Side-chain edits in a nanobody designed against flavodoxin

The target was a bacterial flavodoxin, a small protein that carries electrons on a flavin cofactor.

Target sequence: MKILLIYSSKTGNTKKVAEGIYKILPEGSVLAPVEDNVNPEEFDLIIIGFWVDKGIADEKARKYMKNIKGKKIGLFGTLGAYPDSEHAKKSMRRTKEIVEYENEIVGEFLCQGKIDSKLTKNFEKLPPNHPHAMTEETRKRHEEASKHPNEDDIEKAQSVFKDLIYSL

Starting nanobody sequence: EVQLVESGGGLVQAGGSLRLSCAASGFDVEYFAMGWYRQAPGKQRVVVASIGPSGRTEYPDSVKGRFTISRDNAKNTVYLQMNSLKPEDTAVYYCAKEVGGFGKASHWGQGTQVTVSS

Backbone model:
């Protein structure tokens, strides 16, 4: 079975998780960023890493994903929101919808990742009644996200994809 | 909020043509499967065309060769070109966002009436 692990990463969060998952993949598996434009046709399982942008996989990931046909797909992503939140669940569901029409989704994983400090800084400047203004809750969430991806996140991702590969 | 608005329906003579449009908002049609469905009086709603994210299209035999689904990603709009229309094509036509495979829709438009007279 030929496995491609391909990822889109902006600030390194998704890359860290991708590198962690790669360590448990069979010898001969390929790790690449989406920018390398690796041809998916050569692979049986494609594991795709993304970061959540506006409630769905980021644009670079989406552009790679939309043309994949007839493959087994594993998905993993990073986001600033808590992974059990409604936003996280909706984001993964919307992302699945990109590939599930023409492919078989065989596994998924989400974890938090550190929120871009530029975004936090810009939100701190907003007036208190603005929809994106920082609140006590959002500051706590940004602080918690800064601890991720961590070793526990990577171990969970590894477990998900190890079990997946064993069952294929 | 996902919204789908169909237009272009009307009355047409048998053998004629119509083009339906579906303006989508709340998502980008480029990345999702989209479909056209129809419901004739007293019958169940059935798929008549689907287009996947890659651009792959699929049609039931009853309309294959006569109907063509397409999309314009810049306008976020899906089209159904209907040629060689028959009285049995008379139905309310619905645009849909598809999930989970052919004929499985998560969101529907309000529909547009197509009436084909003999």
């Amino acid at each position: 079975m030929k496995i491609l692990l391909i990822y889109s990463s902006k600030t390194g969060n998704t890359k860290k998780v991708a590198e962690g998952i790669y360590k448990i993949l069979p010898e001969g598996s390929v790790l690449a960023p989406v920018e390398d434009n690796v041809n998916p046709e050569e692979f049986d399982l494609i594991i795709i890493g993304f970061w959540v942008d506006k409630g769905i996989a980021d644009e670079k990931a989406r552009k790679y994903m939309k043309n994949i046909k007839g493959k087994k797909i594993g998905l993993f992503g990073t986001l600033g929101a808590y992974p059990d939140s409604e936003h996280a669940k909706k984001s993964m569901r919307r992302t699945k919808e990109i590939v599930e029409y023409e492919n078989e989704i065989v596994g998924e994983f989400l974890c938090q990742g550190k929120i871009d400090s530029k975004l936090t800084k810009n939100f701190e400047k907003l007036p208190p009644n603005h929809p994106h203004a920082m609140t006590e809750e959002t500051r706590k969430r940004h602080e918690e996200a800064s601890k991720h991806p961590n070793e526990d996140d990577i171990e969970k991702a590894q477990s998900v994809f190890k079990d997946l590969i064993y069952s294929l | 909020e996902v919204q789908l608005v169909e237009s272009g329906g009307g009355l047409v003579q048998a053998g004629g043509s119509l083009r339906l449009s579906c303006a989508a908002s709340g998502f980008d049609v480029e990345y999702f499967a989209m479909g056209w469905y129809r419901q004739a009086p007293g019958k169940q709603r059935v798929v008549v065309a689907s287009i996947g994210p890659s651009g792959r299209t699929e049609y039931p035999d009853s309309v294959k060769g006569r109907f063509t689904i397409s999309r314009d990603n810049a306008k976020n709009t899906v089209y159904l070109q209907m040629n060689s229309l028959k009285p049995e094509d008379t139905a309310v036509y619905y645009c849909a966002k598809e999930v989970g495979g052919f004929g499985k829709a998560s969101h529907w438009g309000q529909g547009t009436q197509v009436t084909v007279s003999s």

The site lay mainly on two helical stretches of the target. One presented the basic Arg62, Lys63 and Lys66, with Lys69 in a nearby loop. The other set Ile98 and Tyr101 among the acidic Glu97, Glu100 and Glu102. Numbering is sequential along each chain and follows no antibody scheme. All structures and binding effects described here were computed, and none was measured.

Variant 1. G100Y/F102Y altered CDR3 of the starting design, the first lead. Binder Gly100 had made a backbone hydrogen bond to target Glu100, and binder Phe102 had grazed target Tyr101. In this variant, predicted recognition was about the same, and the lead was unchanged. The nanobody adopted a different pose, however, with its Tyr100 against target Lys162 and its Tyr102 against target Tyr166. The tie therefore did not show that the original site tolerated these rings.

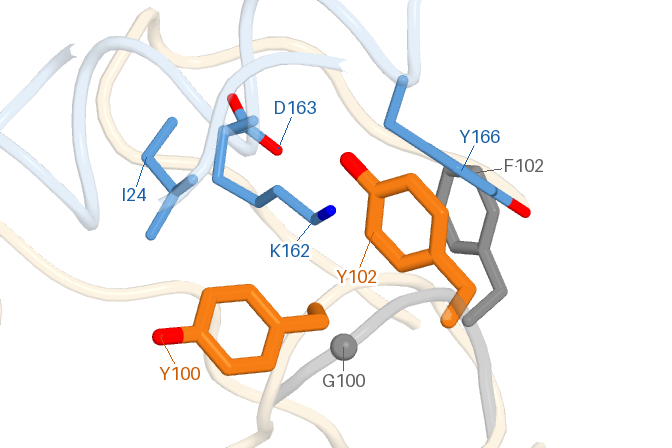
G100Y/F102Y near target Ile24, Lys162, Asp163 and Tyr166, with the old binder laid onto the new pose, old side chains gray, new ones orange and target residues blue. These views use one predicted model apiece and draw its polar contacts as dashes; a bond that most other predictions lack is treated as absent in the text.

Variant 2. K97R/F102L replaced CDR3 Lys97, which formed a salt bridge with target Glu97, and Phe102, which skimmed target Tyr101. With the current lead as the baseline, the pair lowered predicted affinity. No reliable pose emerged. Arginine preserves the positive charge, so its different shape or the loss of the binder's phenyl ring may have been responsible.

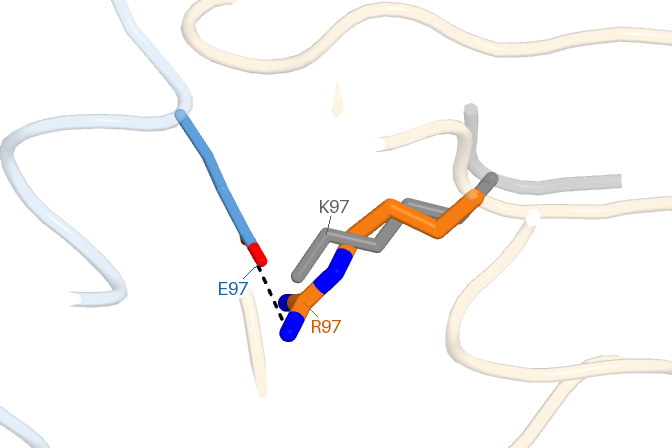
K97R with target Glu97.

Variant 3. F32N/G101R changed CDR1 Phe32, which rested on target Glu97 and Ile98, and CDR3 Gly101, which brushed target Tyr101. With both edits in place, the target was predicted to be engaged far better, and this variant became the current lead. Binder Asn32 only just reached target Glu97, as binder Arg101 did target Glu100. Such light contacts did not explain the gain. A small amide and a positive charge may suit this acidic surface, but neither edit was tested alone.

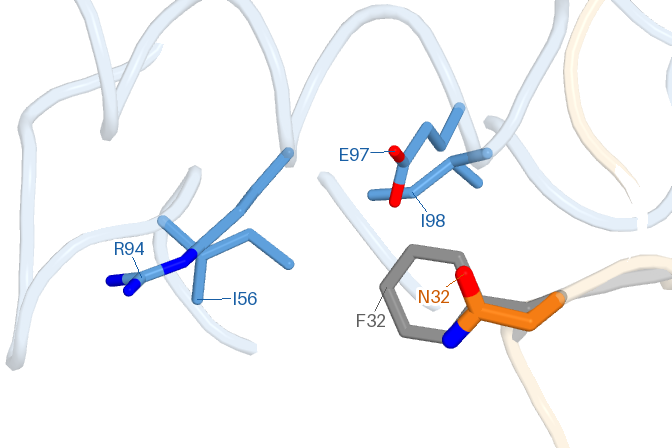
F32N with target Ile56, Arg94, Glu97 and Ile98.

Variant 4. G52R/R56K edited CDR2, where Gly52 lightly touched target Tyr101 and Glu102, and binder Arg56 lightly touched target Lys69 and Glu102. Binding was modelled for the pair, which hurt it greatly. Binder Arg52 packed against target Tyr101 and Glu102, and binder Lys56 grazed that glutamate, but binder Ser54 lost its backbone hydrogen bond to it. A long side chain in place of glycine may have pushed the loop out of position.

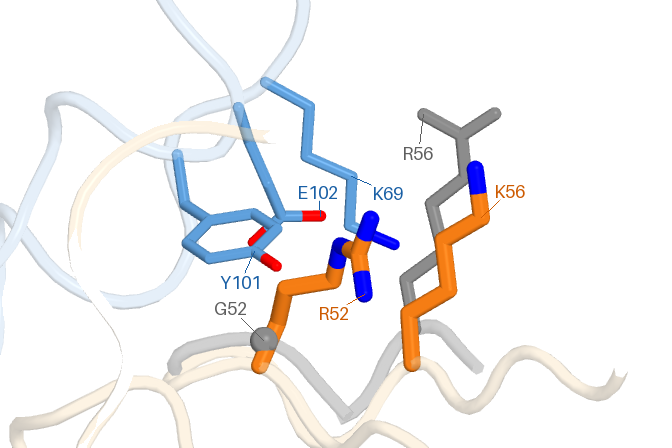
G52R/R56K with target Lys69, Tyr101 and Glu102.

Variant 5. P53V/S54N changed two CDR2 neighbors. Binder Pro53 lay against target Lys66. Binder Ser54 shared a backbone-to-backbone hydrogen bond with that lysine, leaned on target Lys69, and hydrogen-bonded to target Glu102 through both backbone and side chain. Computationally, this variant bound far less favorably than the current lead. It had no dependable pose, perhaps because the loop needed proline's rigidity, serine's compact hydroxyl, or both.

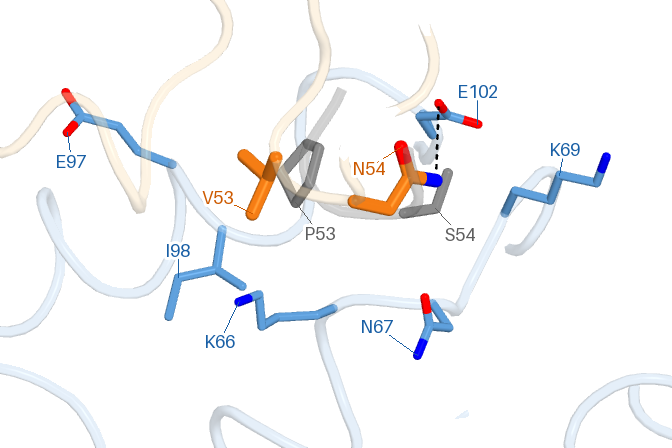
P53V/S54N with target Lys66, Asn67, Lys69, Glu97, Ile98 and Glu102.

Variant 6. Y31W enlarged the CDR1 ring that sat against target Arg62 and Lys66. In this variant, predicted recognition was poorer. Tryptophan kept both partners, while binder Pro53 gained contact with target Ile98 and binder Arg56 formed a salt bridge with target Glu102. Target Lys66, however, lost its packing with binder Glu30 and Pro53 and its backbone bond with binder Ser54. The larger ring probably disturbed the fit around that lysine.

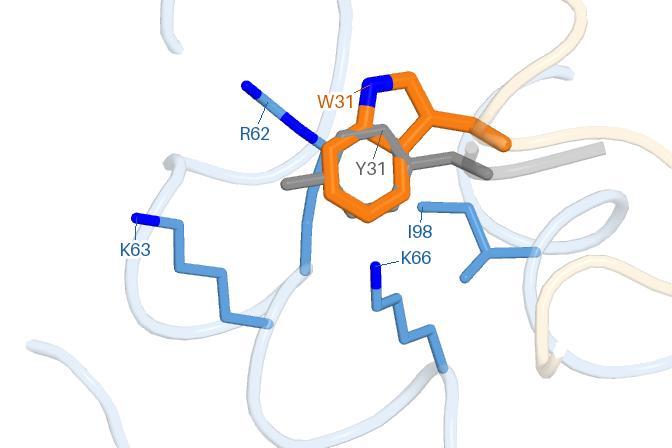
Y31W with target Arg62, Lys63, Lys66 and Ile98.

Variant 7. E98S removed a CDR3 carboxylate that scarcely reached target Tyr101. The edit kept predicted affinity near that of the current lead and was not carried forward. Binder Ser98 hydrogen-bonded to target Glu97, and binder Ser50 to target Tyr101. Exposed polar groups give up bonds to water when they pair, which may explain why the new bonds brought no clear benefit.

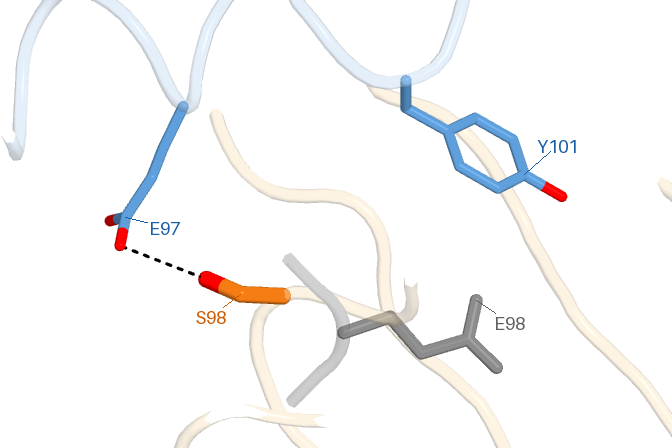
E98S with target Glu97 and Tyr101.

Variant 8. V99I/R101Y replaced CDR3 Val99, which packed against target Glu97, and binder Arg101, in slight contact with target Glu100. With these edits in place, modelled engagement was far worse than for the current lead. Binder Ile99 merely skimmed target Glu97 and Glu100, and the new tyrosine hardly met target Tyr101. Looser packing or the loss of a positive charge beside the acidic helix could each have contributed.

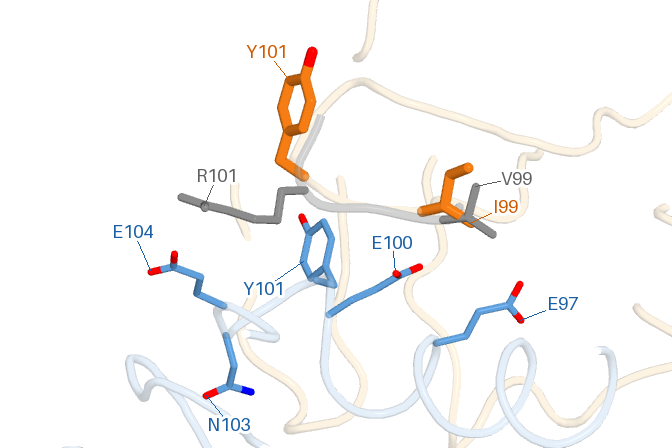
V99I/R101Y with target Glu97, Glu100, Tyr101, Asn103 and Glu104.

Variant 9. Y31T/N32L altered CDR1, where Tyr31 lay on target Arg62 and Lys66, and binder Asn32 brushed target Glu97. Binding was computed for the pair, which weakened it severely. No convincing pose was found. Threonine may have been too short to cover the long stems of the basic residues, and leucine may have suited the nearby acid poorly.

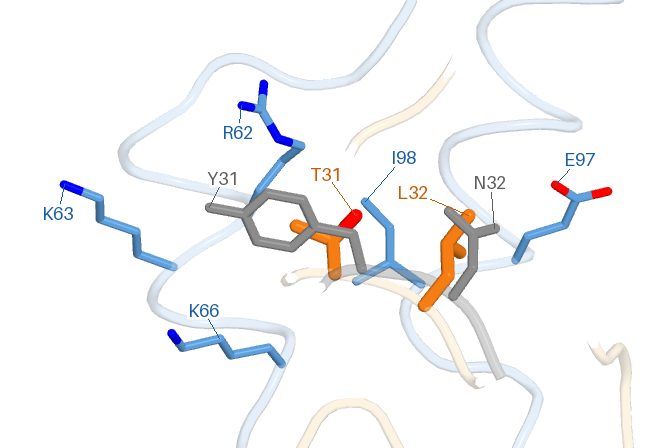
Y31T/N32L with target Arg62, Lys63, Lys66, Glu97 and Ile98.

Variant 10. S54Y/G100Y put rings in place of binder Ser54, hydrogen-bonded to target Lys66 and Glu102, and binder Gly100, hydrogen-bonded to target Glu100. The resulting nanobody was predicted to bind much less favorably than the current lead. It could not be placed with confidence. Both old residues brought their backbones close to the target, an approach that bulky side chains would plausibly obstruct.

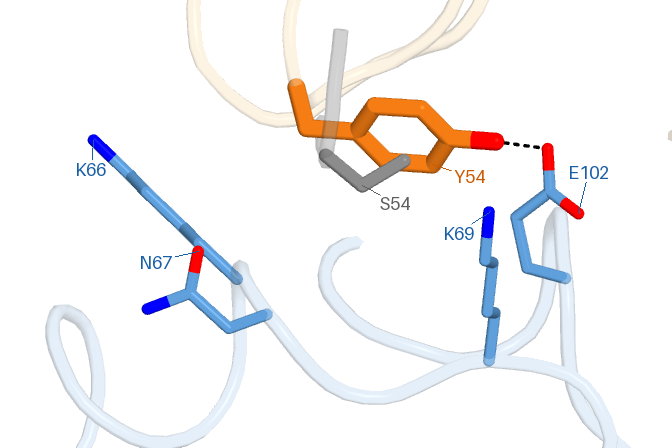
S54Y with target Lys66, Asn67, Lys69 and Glu102.

Variant 11. E58K reversed the charge of a CDR2 residue that had no consistent target contact. Predicted recognition was better, and this variant became the current lead. Binder Lys58 made only glancing contact with target Tyr101. The benefit was more likely electrostatic, since exchanging an acid for a base can favor approach to a glutamate-rich surface without a direct salt bridge.

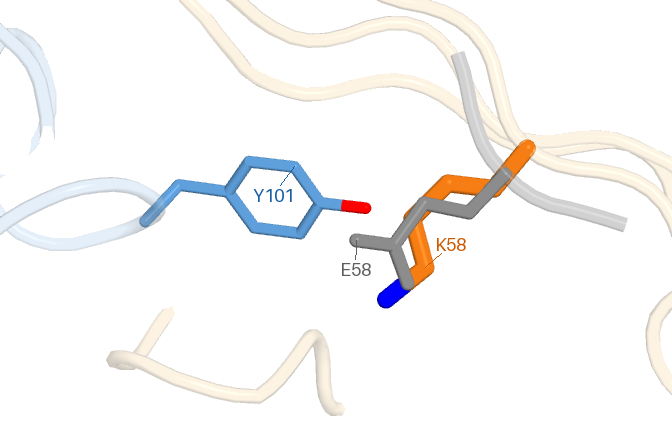
E58K with target Tyr101.

Variant 12. S54Q lengthened the CDR2 serine that hydrogen-bonded to target Lys66 and Glu102 and rested on target Lys69. Relative to the current lead, it sharply lowered predicted affinity. Glutamine packed against all three and bonded to the backbone of target Ile98, but the serine's hydrogen bonds were gone. Binder Pro53 also shifted from target Lys66 to Ile98. The added packing apparently could not replace the original polar network.

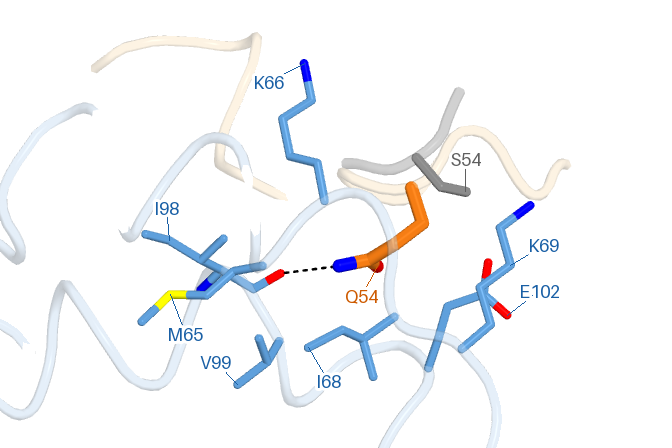
S54Q with target Met65, Lys66, Ile68, Lys69, Ile98, Val99 and Glu102.

Variant 13. Y31W/A33T enlarged two CDR1 residues: Tyr31, by now against target Arg62, Lys66 and Ile98, and binder Ala33, against target Tyr101. With both in place, the target was predicted to be engaged far worse than by the current lead. Neither new residue held a steady contact. Binder Glu30 and Pro53 stopped packing against target Lys66, and the proline also left target Tyr101. Tryptophan alone had cost less in an earlier lead, so branched threonine may have added crowding.

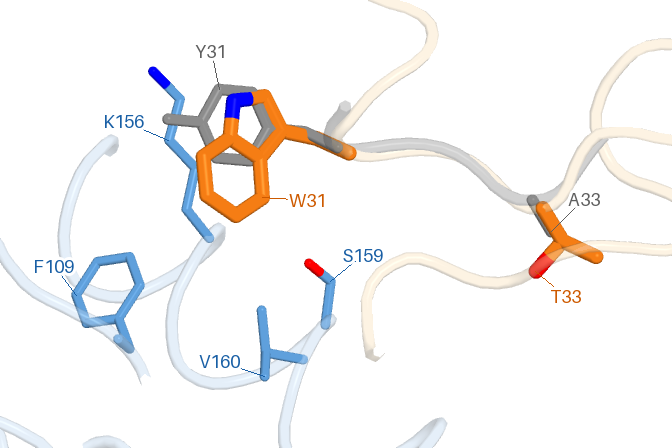
Y31W/A33T, with the old binder laid onto the new pose, near target Phe109, Lys156, Ser159 and Val160.

Variant 14. S54N/G100L replaced binder Ser54, the hydrogen-bond partner of target Lys66 and Glu102, and binder Gly100, that of target Glu100. Binding was modelled for this pair, which hurt it badly. No trustworthy pose remained to inspect. Added bulk may have hindered the close approach of either loop.

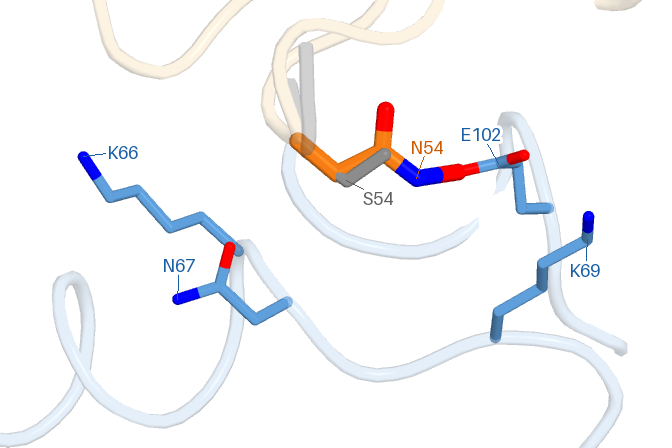
S54N with target Lys66, Asn67, Lys69 and Glu102.

Variant 15. E98L put a hydrophobic side chain in place of the CDR3 glutamate that grazed target Tyr101. Computationally, this variant bound more favorably, and it became the current lead. Leucine packed against that tyrosine, binder Ser50 hydrogen-bonded to it, and binder Arg101 settled against target Glu104. Packing was lost between binder Pro53 and target Tyr101, and between binder Val99 and target Glu97. E98S had also removed the charge and gained the Ser50 bond without clear benefit, so nonpolar contact with the ring was the likelier cause.

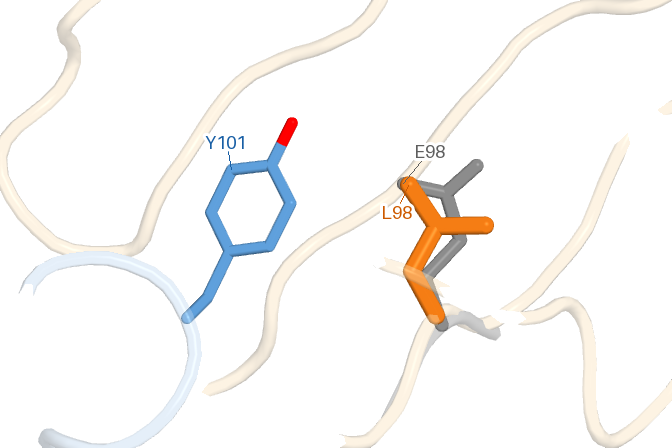
E98L with target Tyr101.

Variant 16. G100R added a basic side chain to the CDR3 glycine whose backbone bonded to target Glu100. With the current lead as the baseline, it lowered predicted affinity. The new arginine only brushed target Tyr101, the backbone bond disappeared, and binder Arg101 lost its salt bridge to target Glu104. The loop shape allowed by glycine seemed to matter more here than another positive charge.

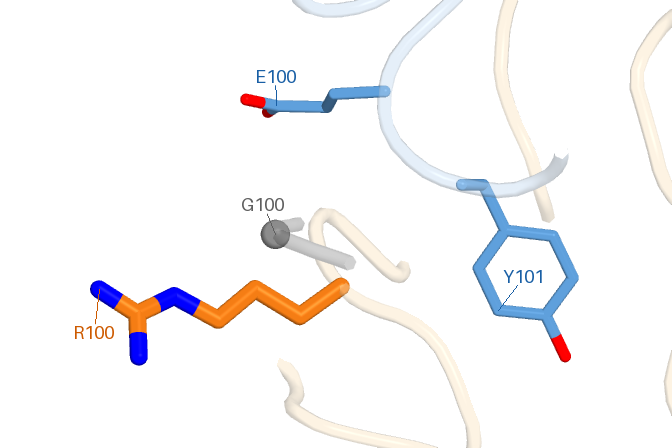
G100R with target Glu100 and Tyr101.

Variant 17. S54N/R56T changed CDR2 Ser54, bonded to target Lys66 and Glu102, and binder Arg56, which like the serine lay against target Lys69. With the pair in place, modelled engagement was worse than for the current lead. Binder Asn54 kept the backbone bond to target Lys66 and met target Asn67, and both new side chains hydrogen-bonded to target Glu102. The backbone bond to that glutamate and the packing against target Lys69 were lost, which may account for the decline.

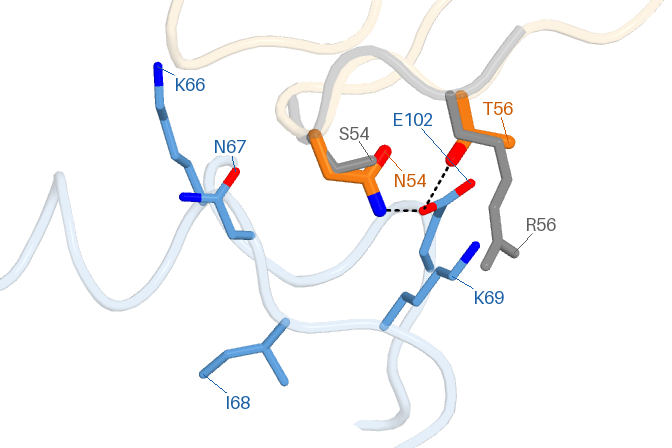
S54N/R56T with target Lys66, Asn67, Ile68, Lys69 and Glu102.

The best design was variant 15, carrying F32N/E58K/E98L/G101R. Its predicted binding was far better than that of the starting design, and its interface was modelled with confidence.

Final sequence: EVQLVESGGGLVQAGGSLRLSCAASGFDVEYNAMGWYRQAPGKQRVVVASIGPSGRTKYPDSVKGRFTISRDNAKNTVYLQMNSLKPEDTAVYYCAKLVGRFGKASHWGQGTQVTVSS

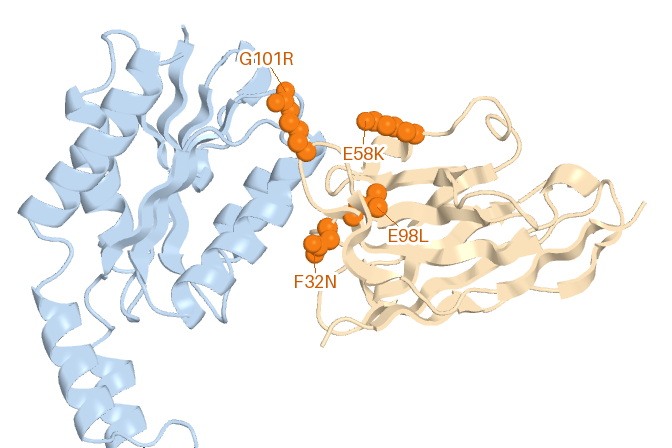
The whole final complex, with the target pale blue, the binder pale orange and side chains that differ from the start as orange spheres.

On the target's basic stretch, the predictions favored a binder that surrounded Lys66. Binder Glu30 formed salt bridges with target Lys63 and Lys66, binder Tyr31 covered target Arg62, Lys66 and Ile98, and binder Pro53 added packing. A small serine at binder position 54 linked target Lys66 and Glu102 through hydrogen bonds, while binder Arg56 lay against target Lys69.

On the acidic stretch, they favored alanine at binder position 33 and leucine at 98 against target Tyr101, with a hydrogen bond from binder Ser50. Positive charge suited particular places: binder Lys97 paired with target Glu97, binder Arg101 paired with target Glu104, and binder Lys58 sat at the edge. Asparagine at binder position 32 was favored only as part of a pair.

At this site, the predictions argued against tryptophan at binder position 31, larger residues at 54 and replacement of Gly100. Paired edits gave less certain warnings against bulk at binder positions 33 and 52. Overall, they favored preserving the close backbone hydrogen bonds over adding contacts at their expense.